Biochemist: The target is the Activator of Hsp90 ATPase homolog 1-like protein from Actinomycetes.

Its sequence is: MNVLRFVVVAVESGAKALVPAIDGQSLIELVAVFEAQRGYEPSGGYAGIIPAHFNFGDLRLYYEAREERQWPSPHHAWLLGCDCGEVGCWPLTARIAITATEVTWSDFGQEHRPDWDFQGFGPFAFEREQYATAVSSAVEALG

The starting minibinder is: MSEEAKRIFRKIERILLKGPGDPQAVARALLREGEKLPPEDRAPLEPFLERLRELRRRGGSDEEYVEVFEEMKPVAERIVDEIERQ

Predicted complex (target, then binder):
């Protein structure tokens, strides 16, 4: 089982970005390394999503892919966005699957590079209670 | 040019070099960053920023946005090259 935590990062405007960390490693770094190893150009260029800049709805629902208007699509989430501050500019997408006991992030993709193959990146599987605690802590840190 | 303006130009160049993800998101980012620049520093980019504003007002096509980005890119690259030489 992987362990999820969110690192909350202040950006220039005073808004806060949410960066997932998996087993203590930033998702930003994990995906940039993966993309570079595949020779994908440009590699990286991600930052955490910024709820002040885009309405993801209730983040507790969003990270379970249960928002009424789930972005980018049913069963999926933008887990990272562009380091420019506009999530839709350069989003990292993943499928979120939930069972009684675990949450899985899988089927990763770069929305604007559909031919980039992310097989081998993840999947990541989290215990459901640890996952929910991590999301709640992130929401509380946003204030 | 201030250190903050240099950082803004580097960010503008990076946004343009990624290519045209969602053109409207790219345009919003370019306008937001460009408006932070003092007018004298912004001047070389101002024609492109105004074209982006016009496209947003009338609902320009993705292709129209991409045309602006491609014309803006070499200007931004030259500015950043000059910054890096100083």
């Amino acid at each position: 089982m992987n362990v999820l935590r969110f690192v909350v990062v202040a950006v220039e405007s005073g808004a806060k970005a949410l960066v997932p960390a998996i087993d203590g490693q930033s998702l930003i770094e994990l995906v940039a390394v993966f993309e570079a190893q595949r020779g994908y150009e440009p590699s990286g260029g991600y930052a955490g999503i910024i709820p002040a800049h885009f309405n993801f709805g209730d983040l507790r629902l969003y990270y379970e892919a249960r928002e009424e208007r789930q972005w980018p699509s049913p069963h999926h989430a933008w887990l990272l966005g562009c380091d420019c501050g506009e999530v839709g500019c350069w989003p990292l997408t993943a499928r979120i699957a939930i069972t009684a006991t675990e949450v899985t992030w899988s089927d990763f993709g770069q929305e604007h590079r559909p031919d980039w193959d992310f097989q081998g990146f993840g999947p990541f599987a989290f215990e459901r209670e640890q996952y929910a605690t991590a999301v709640s802590s992130a929401v509380e840190a946003l204030g | 040019m201030s250190e903050e303006a240099k950082r803004i130009f580097r960010k503008i160049e990076r946004i343009l070099l990624k290519g045209p993800g969602d053109p409207q998101a790219v345009a919003r980012a370019l306008l937001r960053e460009g408006e932070k620049l003092p007018p004298e520093d912004r001047a070389p980019l101002e024609p492109f920023l105004e074209r982006l504003r016009e496209l947003r007002r009338r609902g320009g096509s993705d292709e129209e946005y991409v045309e602006v980005f491609e014309e803006m890119k070499p200007v931004a690259e030259r500015i950043v090259d000059e910054i890096e030489r100083q």

The structures and outcomes discussed here are all predictions, with no affinity measurements behind them. What does Gly21Met + Asp22Phe + Arg28Lys do in the binder?

Structural biologist: The modelled interaction gets weaker. A loop gains two bulky hydrophobic side chains, while helix 2 keeps its positive charge. Neither design has a reliable position on the target, so contacts cannot explain the difference. The starting design remains the template, the best so far and the basis for the next variant.

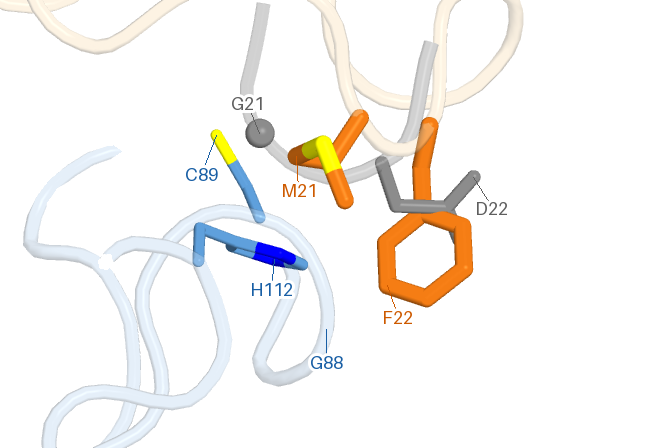
Binder replacements Asp22Phe + Gly21Met, with old side chains in gray, new ones in orange and target Gly88, Cys89 and His112 in blue. Dashes in these pictures mark polar contacts in a single prediction; some don't hold up in repeat predictions, and the text doesn't count them.

Biochemist: What about Lys11Gln + Arg14Glu?

Structural biologist: It is inferior by the score. One positive charge on helix 1 is removed and another reversed. That could disfavor an acidic partner surface, but the binding geometry is too uncertain to tell.

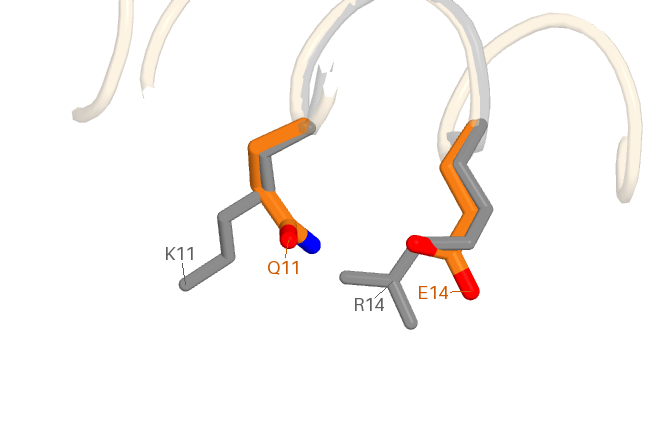
Lys11Gln + Arg14Glu, with the old binder overlaid on the new pose and no target residue near enough to draw.

Biochemist: And Arg14Lys + Ala25Lys + Lys36Met?

Structural biologist: That combination is predicted to be damaging. Helix 1 keeps its charge, while helix 2 gains a long, charged side chain at position 25 and loses a charge at 36. There is still no dependable complex to interpret.

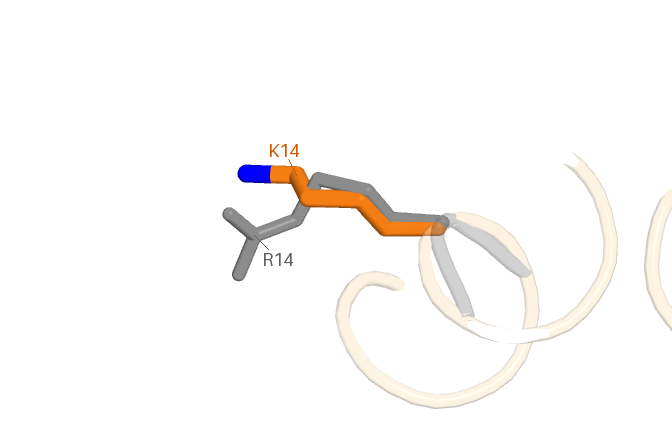
Arg14Lys, with the old binder overlaid on the new pose and no target residue in drawing range.

Biochemist: How does Arg28Met + Ala29Ser + Lys36Glu fare?

Structural biologist: The modelled interaction weakens. Helix 2 loses two positive charges and gains a negative one, along with a small hydroxyl group. The binder's placement stays unresolved, so I cannot point to a lost contact.

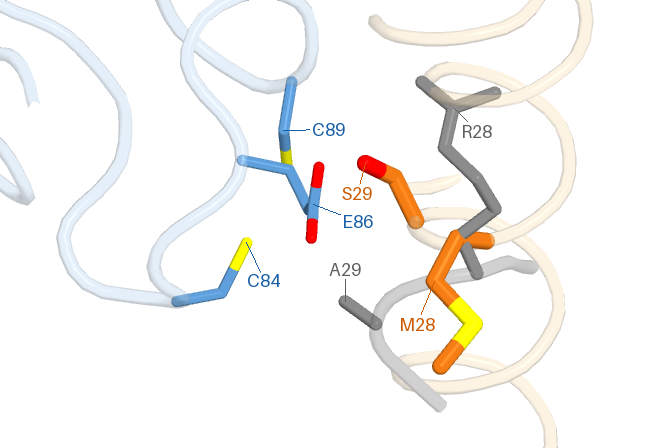
Ala29Ser + Arg28Met with target Cys84, Glu86 and Cys89.

Biochemist: What happens with Ala25Gly + Ala29Lys?

Structural biologist: By the score, it is inferior to the template. Glycine may loosen helix 2, and lysine needs much more room than alanine. That is general chemistry only, since neither design docks convincingly.

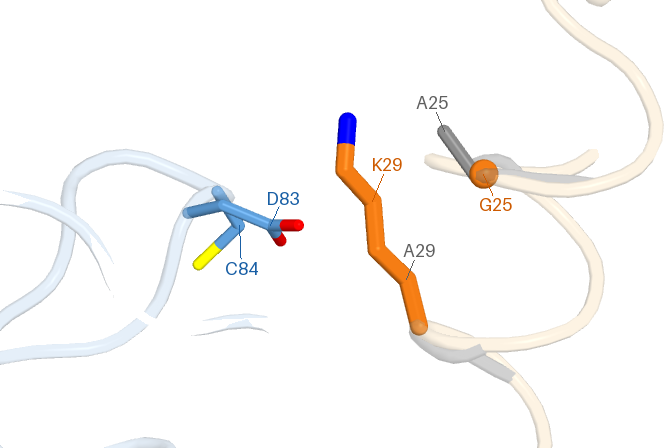
Ala29Lys + Ala25Gly with target Asp83 and Cys84, the old binder overlaid on the new pose.

Biochemist: What about Leu17Ala + Phe69Tyr + Asp81Glu?

Structural biologist: The modelled interface improves, and this becomes the template. The binder now has a credible position, with Ala17 on helix 1 grazing target Pro42 and Arg113. Binder Tyr69 and Glu81, on helix 4, make no lasting contact with the target. Trimming the leucine may let helix 1 approach more closely, but the gain belongs to the three replacements together.

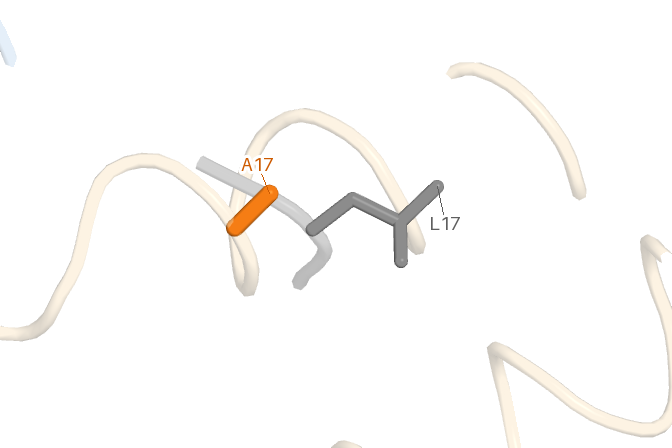
Leu17Ala, with no target residue close enough to be shown.

Biochemist: How does Asp22Asn + Val26Ile + Lys36Arg compare?

Structural biologist: It is predicted to be damaging. In the template, binder Asp22 brushes target Gly88 and His112, binder Val26 lightly touches target Cys89, and binder Lys36 forms a salt bridge with target Glu12. The variant loses that defined arrangement. All three replacements are conservative, which suggests that similar chemistry is not enough at one or more of these positions.

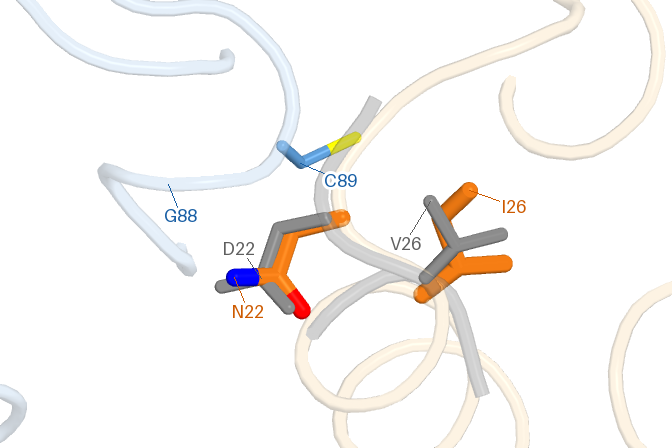
Asp22Asn + Val26Ile with target Gly88 and Cys89.

Biochemist: And Ile8Val + Glu33Asp?

Structural biologist: The modelled interaction gets weaker, and the docking becomes uncertain. Neither Ile8 on binder helix 1 nor Glu33 on helix 2 consistently touches the target in the template, so contacts do not explain the cost of shortening them.

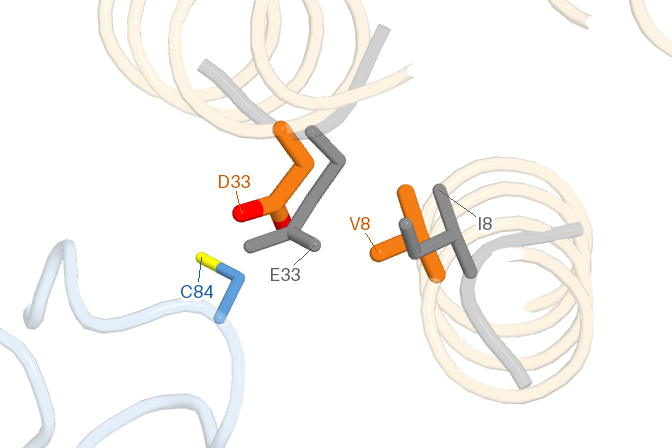
Glu33Asp + Ile8Val with target Cys84.

Biochemist: What does Ala25Val + Val26Pro + Arg28Ile do?

Structural biologist: The modelled interface deteriorates. In the template, binder Ala25 rests against target Cys89, which binder Val26 just reaches, and binder Arg28 lies against target Glu86 in a salt bridge. The variant has no reliable placement. Isoleucine cannot pair with that acid, while valine may crowd the surface and proline may distort helix 2.

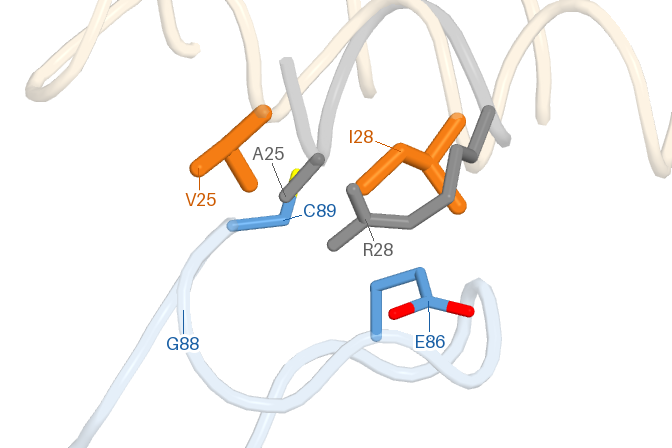
Ala25Val + Arg28Ile with target Glu86, Gly88 and Cys89.

Biochemist: What about Arg14His + Arg32Met?

Structural biologist: The modelled interaction gets much weaker. The template's Arg14 forms a salt bridge with target Asp83. Its Arg32 hydrogen-bonds to the backbone of target Cys84 and lies along target Glu86, pairing with its charge. Methionine is neutral and histidine mostly so, and losing those attractions plausibly explains why the variant finds no settled position.

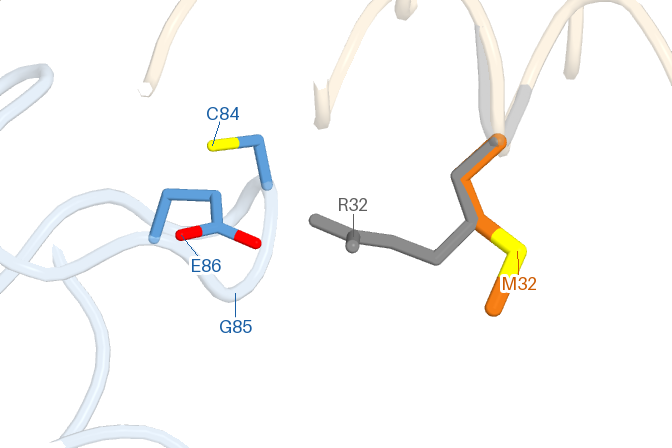
Arg32Met with target Cys84, Gly85 and Glu86, the variant superimposed on the earlier design's pose.

Biochemist: How does Ala27Leu + Pro74Ala fare?

Structural biologist: It is far superior by the score and becomes the template. Neither position 27 on binder helix 2 nor 74 on helix 4 steadily touches the target, before or after, so direct contacts do not account for this. Removing proline may regularize helix 4, and leucine may improve packing within the binder, but the two are not tested separately.

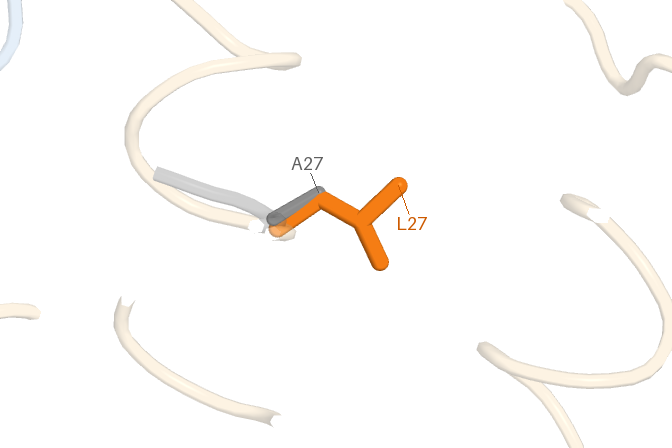
Ala27Leu, with no target residue within drawing distance.

Biochemist: And Tyr65Phe + Met72Phe?

Structural biologist: This pair is predicted to be advantageous and is carried into the template. Both positions are on helix 4, and neither the old nor the new side chains keep contact with the target. Elsewhere, binder Val26 now sits snugly against target Cys89. The phenylalanines may adjust how the helices pack, and so how helix 2 meets the target.

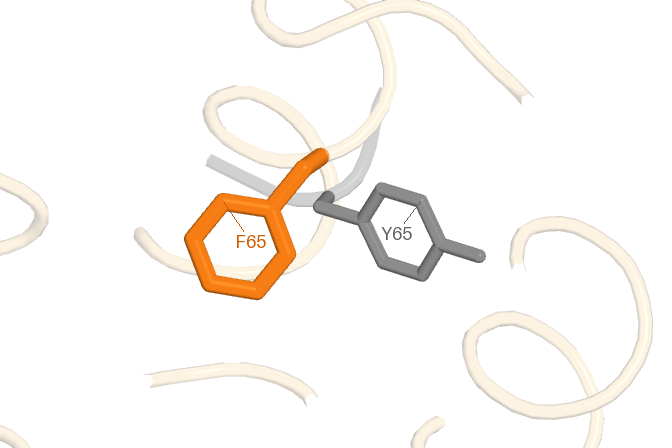
Tyr65Phe, with no target residue near enough to appear.

Biochemist: What happens with Lys11Gly + Val26Leu + Arg32Gln?

Structural biologist: The modelled interface deteriorates sharply, leaving no trustworthy binding geometry. The template's Lys11 only skims target Glu12, Asp83 and Cys84, though glycine could destabilize its helix. Leucine may fit target Cys89 less well than valine does. Glutamine can donate hydrogen bonds, but cannot reproduce the arginine's salt bridge to target Glu86.

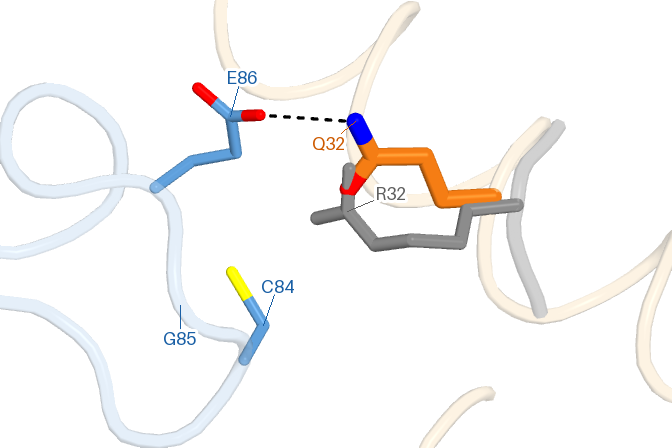
Arg32Gln with target Cys84, Gly85 and Glu86.

Biochemist: What does Lys11Glu + Ala17Tyr do?

Structural biologist: It is predicted to be severely damaging. Both template residues make only glancing contacts, yet the variant cannot be placed with confidence. Glutamate would bring negative charge near target Glu12 and Asp83, and tyrosine would restore bulk beside target Pro42 and Arg113. Repulsion, crowding or both could be responsible.

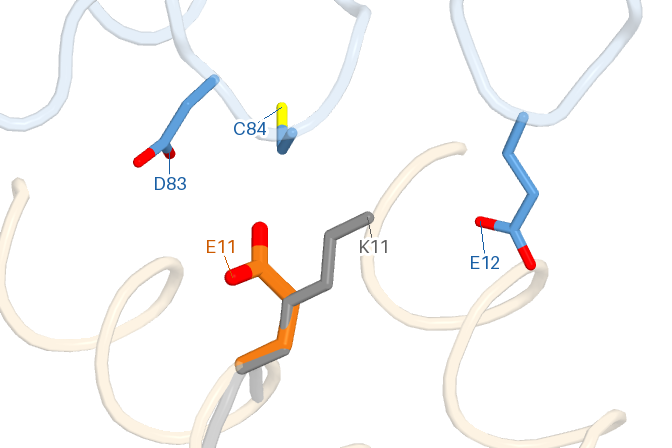
Lys11Glu with target Glu12, Asp83 and Cys84, the variant superimposed on the earlier design's pose.

Biochemist: How about Ala25Val + Arg32Val?

Structural biologist: That variant is far inferior by the score, and its docking is unresolved. The template's Ala25 nestles against target Glu86, Gly88 and Cys89, where a branched side chain may not fit. Valine at binder position 32 can supply neither the salt bridge to target Glu86 nor the side-chain hydrogen bond to the backbone of target Cys84.

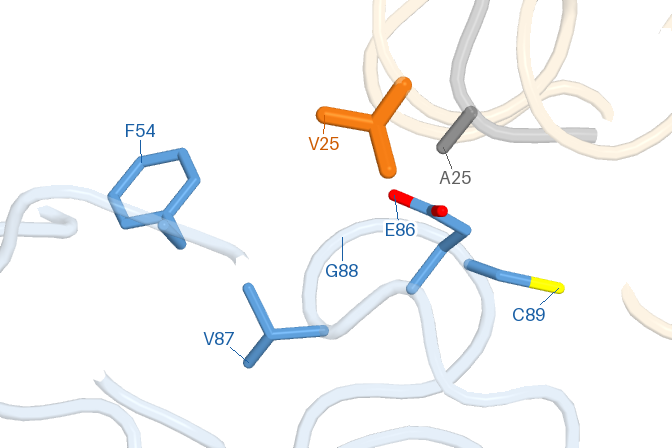
Ala25Val with target Phe54, Glu86, Val87, Gly88 and Cys89.

Biochemist: And Lys18Glu + Arg32Ala?

Structural biologist: The modelled interaction becomes far weaker. The template's Lys18, on helix 1, fits against target Gly45, Cys82 and Trp90 and forms a salt bridge with target Asp83. It also hydrogen-bonds to the backbone of target Gly45 and shares a backbone hydrogen bond with target Arg113. Glutamate there would probably repel the aspartate, while alanine removes the arginine's link to target Glu86. No clear binding mode survives the pair.

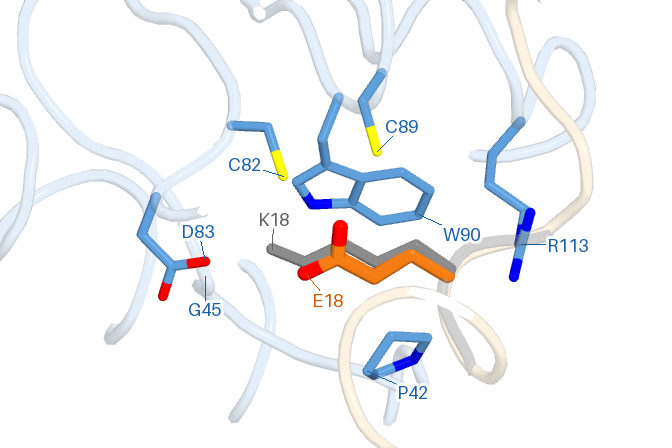
Lys18Glu with target residues including Gly45, Cys82, Asp83, Trp90 and Arg113, the variant superimposed on the earlier design's pose.

Biochemist: What about Arg7Lys + Val26Glu + Ala29Val?

Structural biologist: The modelled interface deteriorates greatly, and the binder's position becomes uncertain. The template's Arg7 has no persistent target contact, but its Val26 and Ala29 lie against target Cys89 and Cys84, respectively. Glutamate would put a charge into a nonpolar contact, and valine may be too large for the alanine's space.

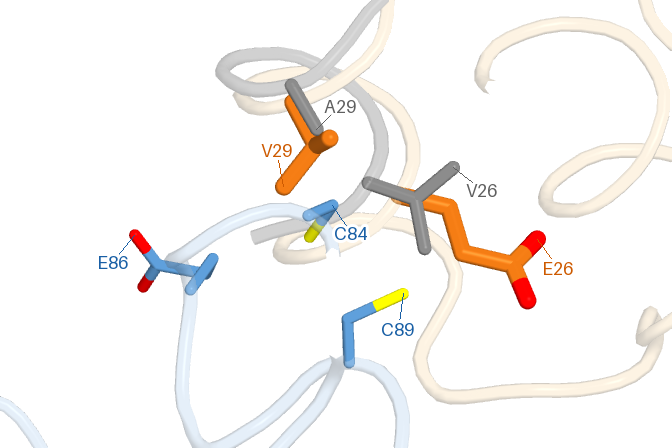
Ala29Val + Val26Glu with target Cys84, Glu86 and Cys89.

Biochemist: How does Lys11Phe + Ala29Leu compare?

Structural biologist: It is predicted to be highly damaging, with no dependable complex. Phenylalanine removes a positive charge near target Glu12 and Asp83. Leucine adds bulk where binder Ala29 meets target Cys84, and could hold helix 2 away from the surface.

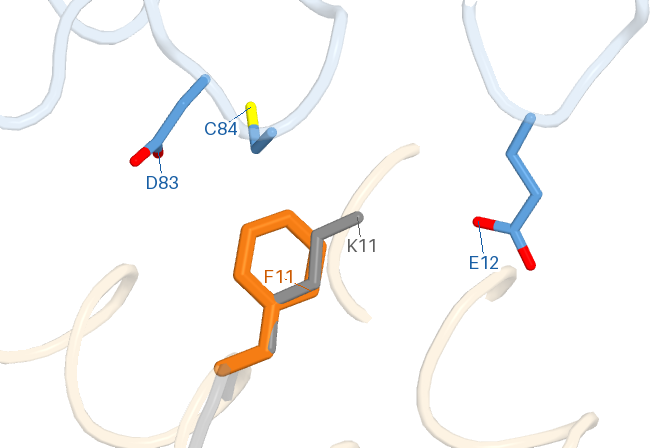
Lys11Phe with target Glu12, Asp83 and Cys84, the variant superimposed on the earlier design's pose.

Biochemist: Which design comes out best overall?

Structural biologist: The one carrying Leu17Ala + Ala27Leu + Tyr65Phe + Phe69Tyr + Met72Phe + Pro74Ala + Asp81Glu. It is far superior to the start by the score, and its interface is confidently predicted.

Its sequence is: MSEEAKRIFRKIERILAKGPGDPQAVLRALLREGEKLPPEDRAPLEPFLERLRELRRRGGSDEEFVEVYEEFKAVAERIVEEIERQ

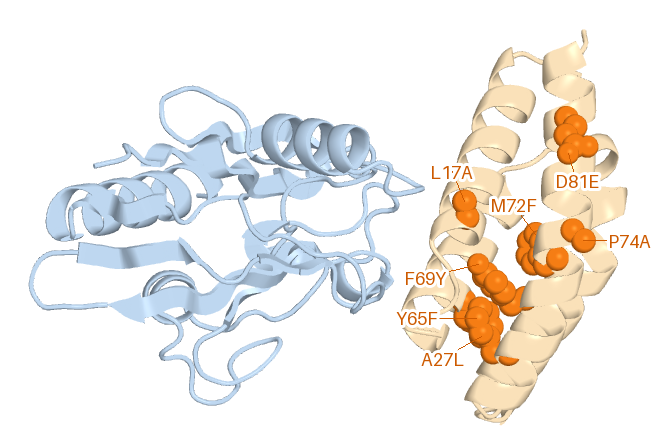
The whole final complex, with the target pale blue, the binder pale orange and side chains that differ from the start as orange spheres.

Biochemist: So what does this target want from a binder?

Structural biologist: The predictions favor positive side chains facing its acidic loop residues. Binder Lys18 pairs with target Asp83, binder Arg28 and Arg32 with target Glu86, and binder Lys36 with target Glu12. Lys18 and Arg32 also hydrogen-bond to the target's backbone. Every variant that replaces Arg32 is far inferior by the score, although each carries other replacements too.

Between those charges, the models favor compact nonpolar side chains on helix 2: Ala25 and Val26 against target Cys89, and Ala29 against target Cys84. Binder Ile15 also rests on target Cys84, and binder Asp22 on target Gly88. Binder Glu33 lies near the like charge of target Glu12, but no variant tests removing that charge.

The predictions argue against neutralizing or reversing the binder's positive residues at the interface, including Lys11 and Arg14, against enlarging positions 17, 25 and 29, and against putting glycine or proline into the contacting helices. These are inferences from combined replacements. Apart from Ala17, the retained replacements have no steady target contact, so the predictions favor preserving the binding face while refining the helices that support it.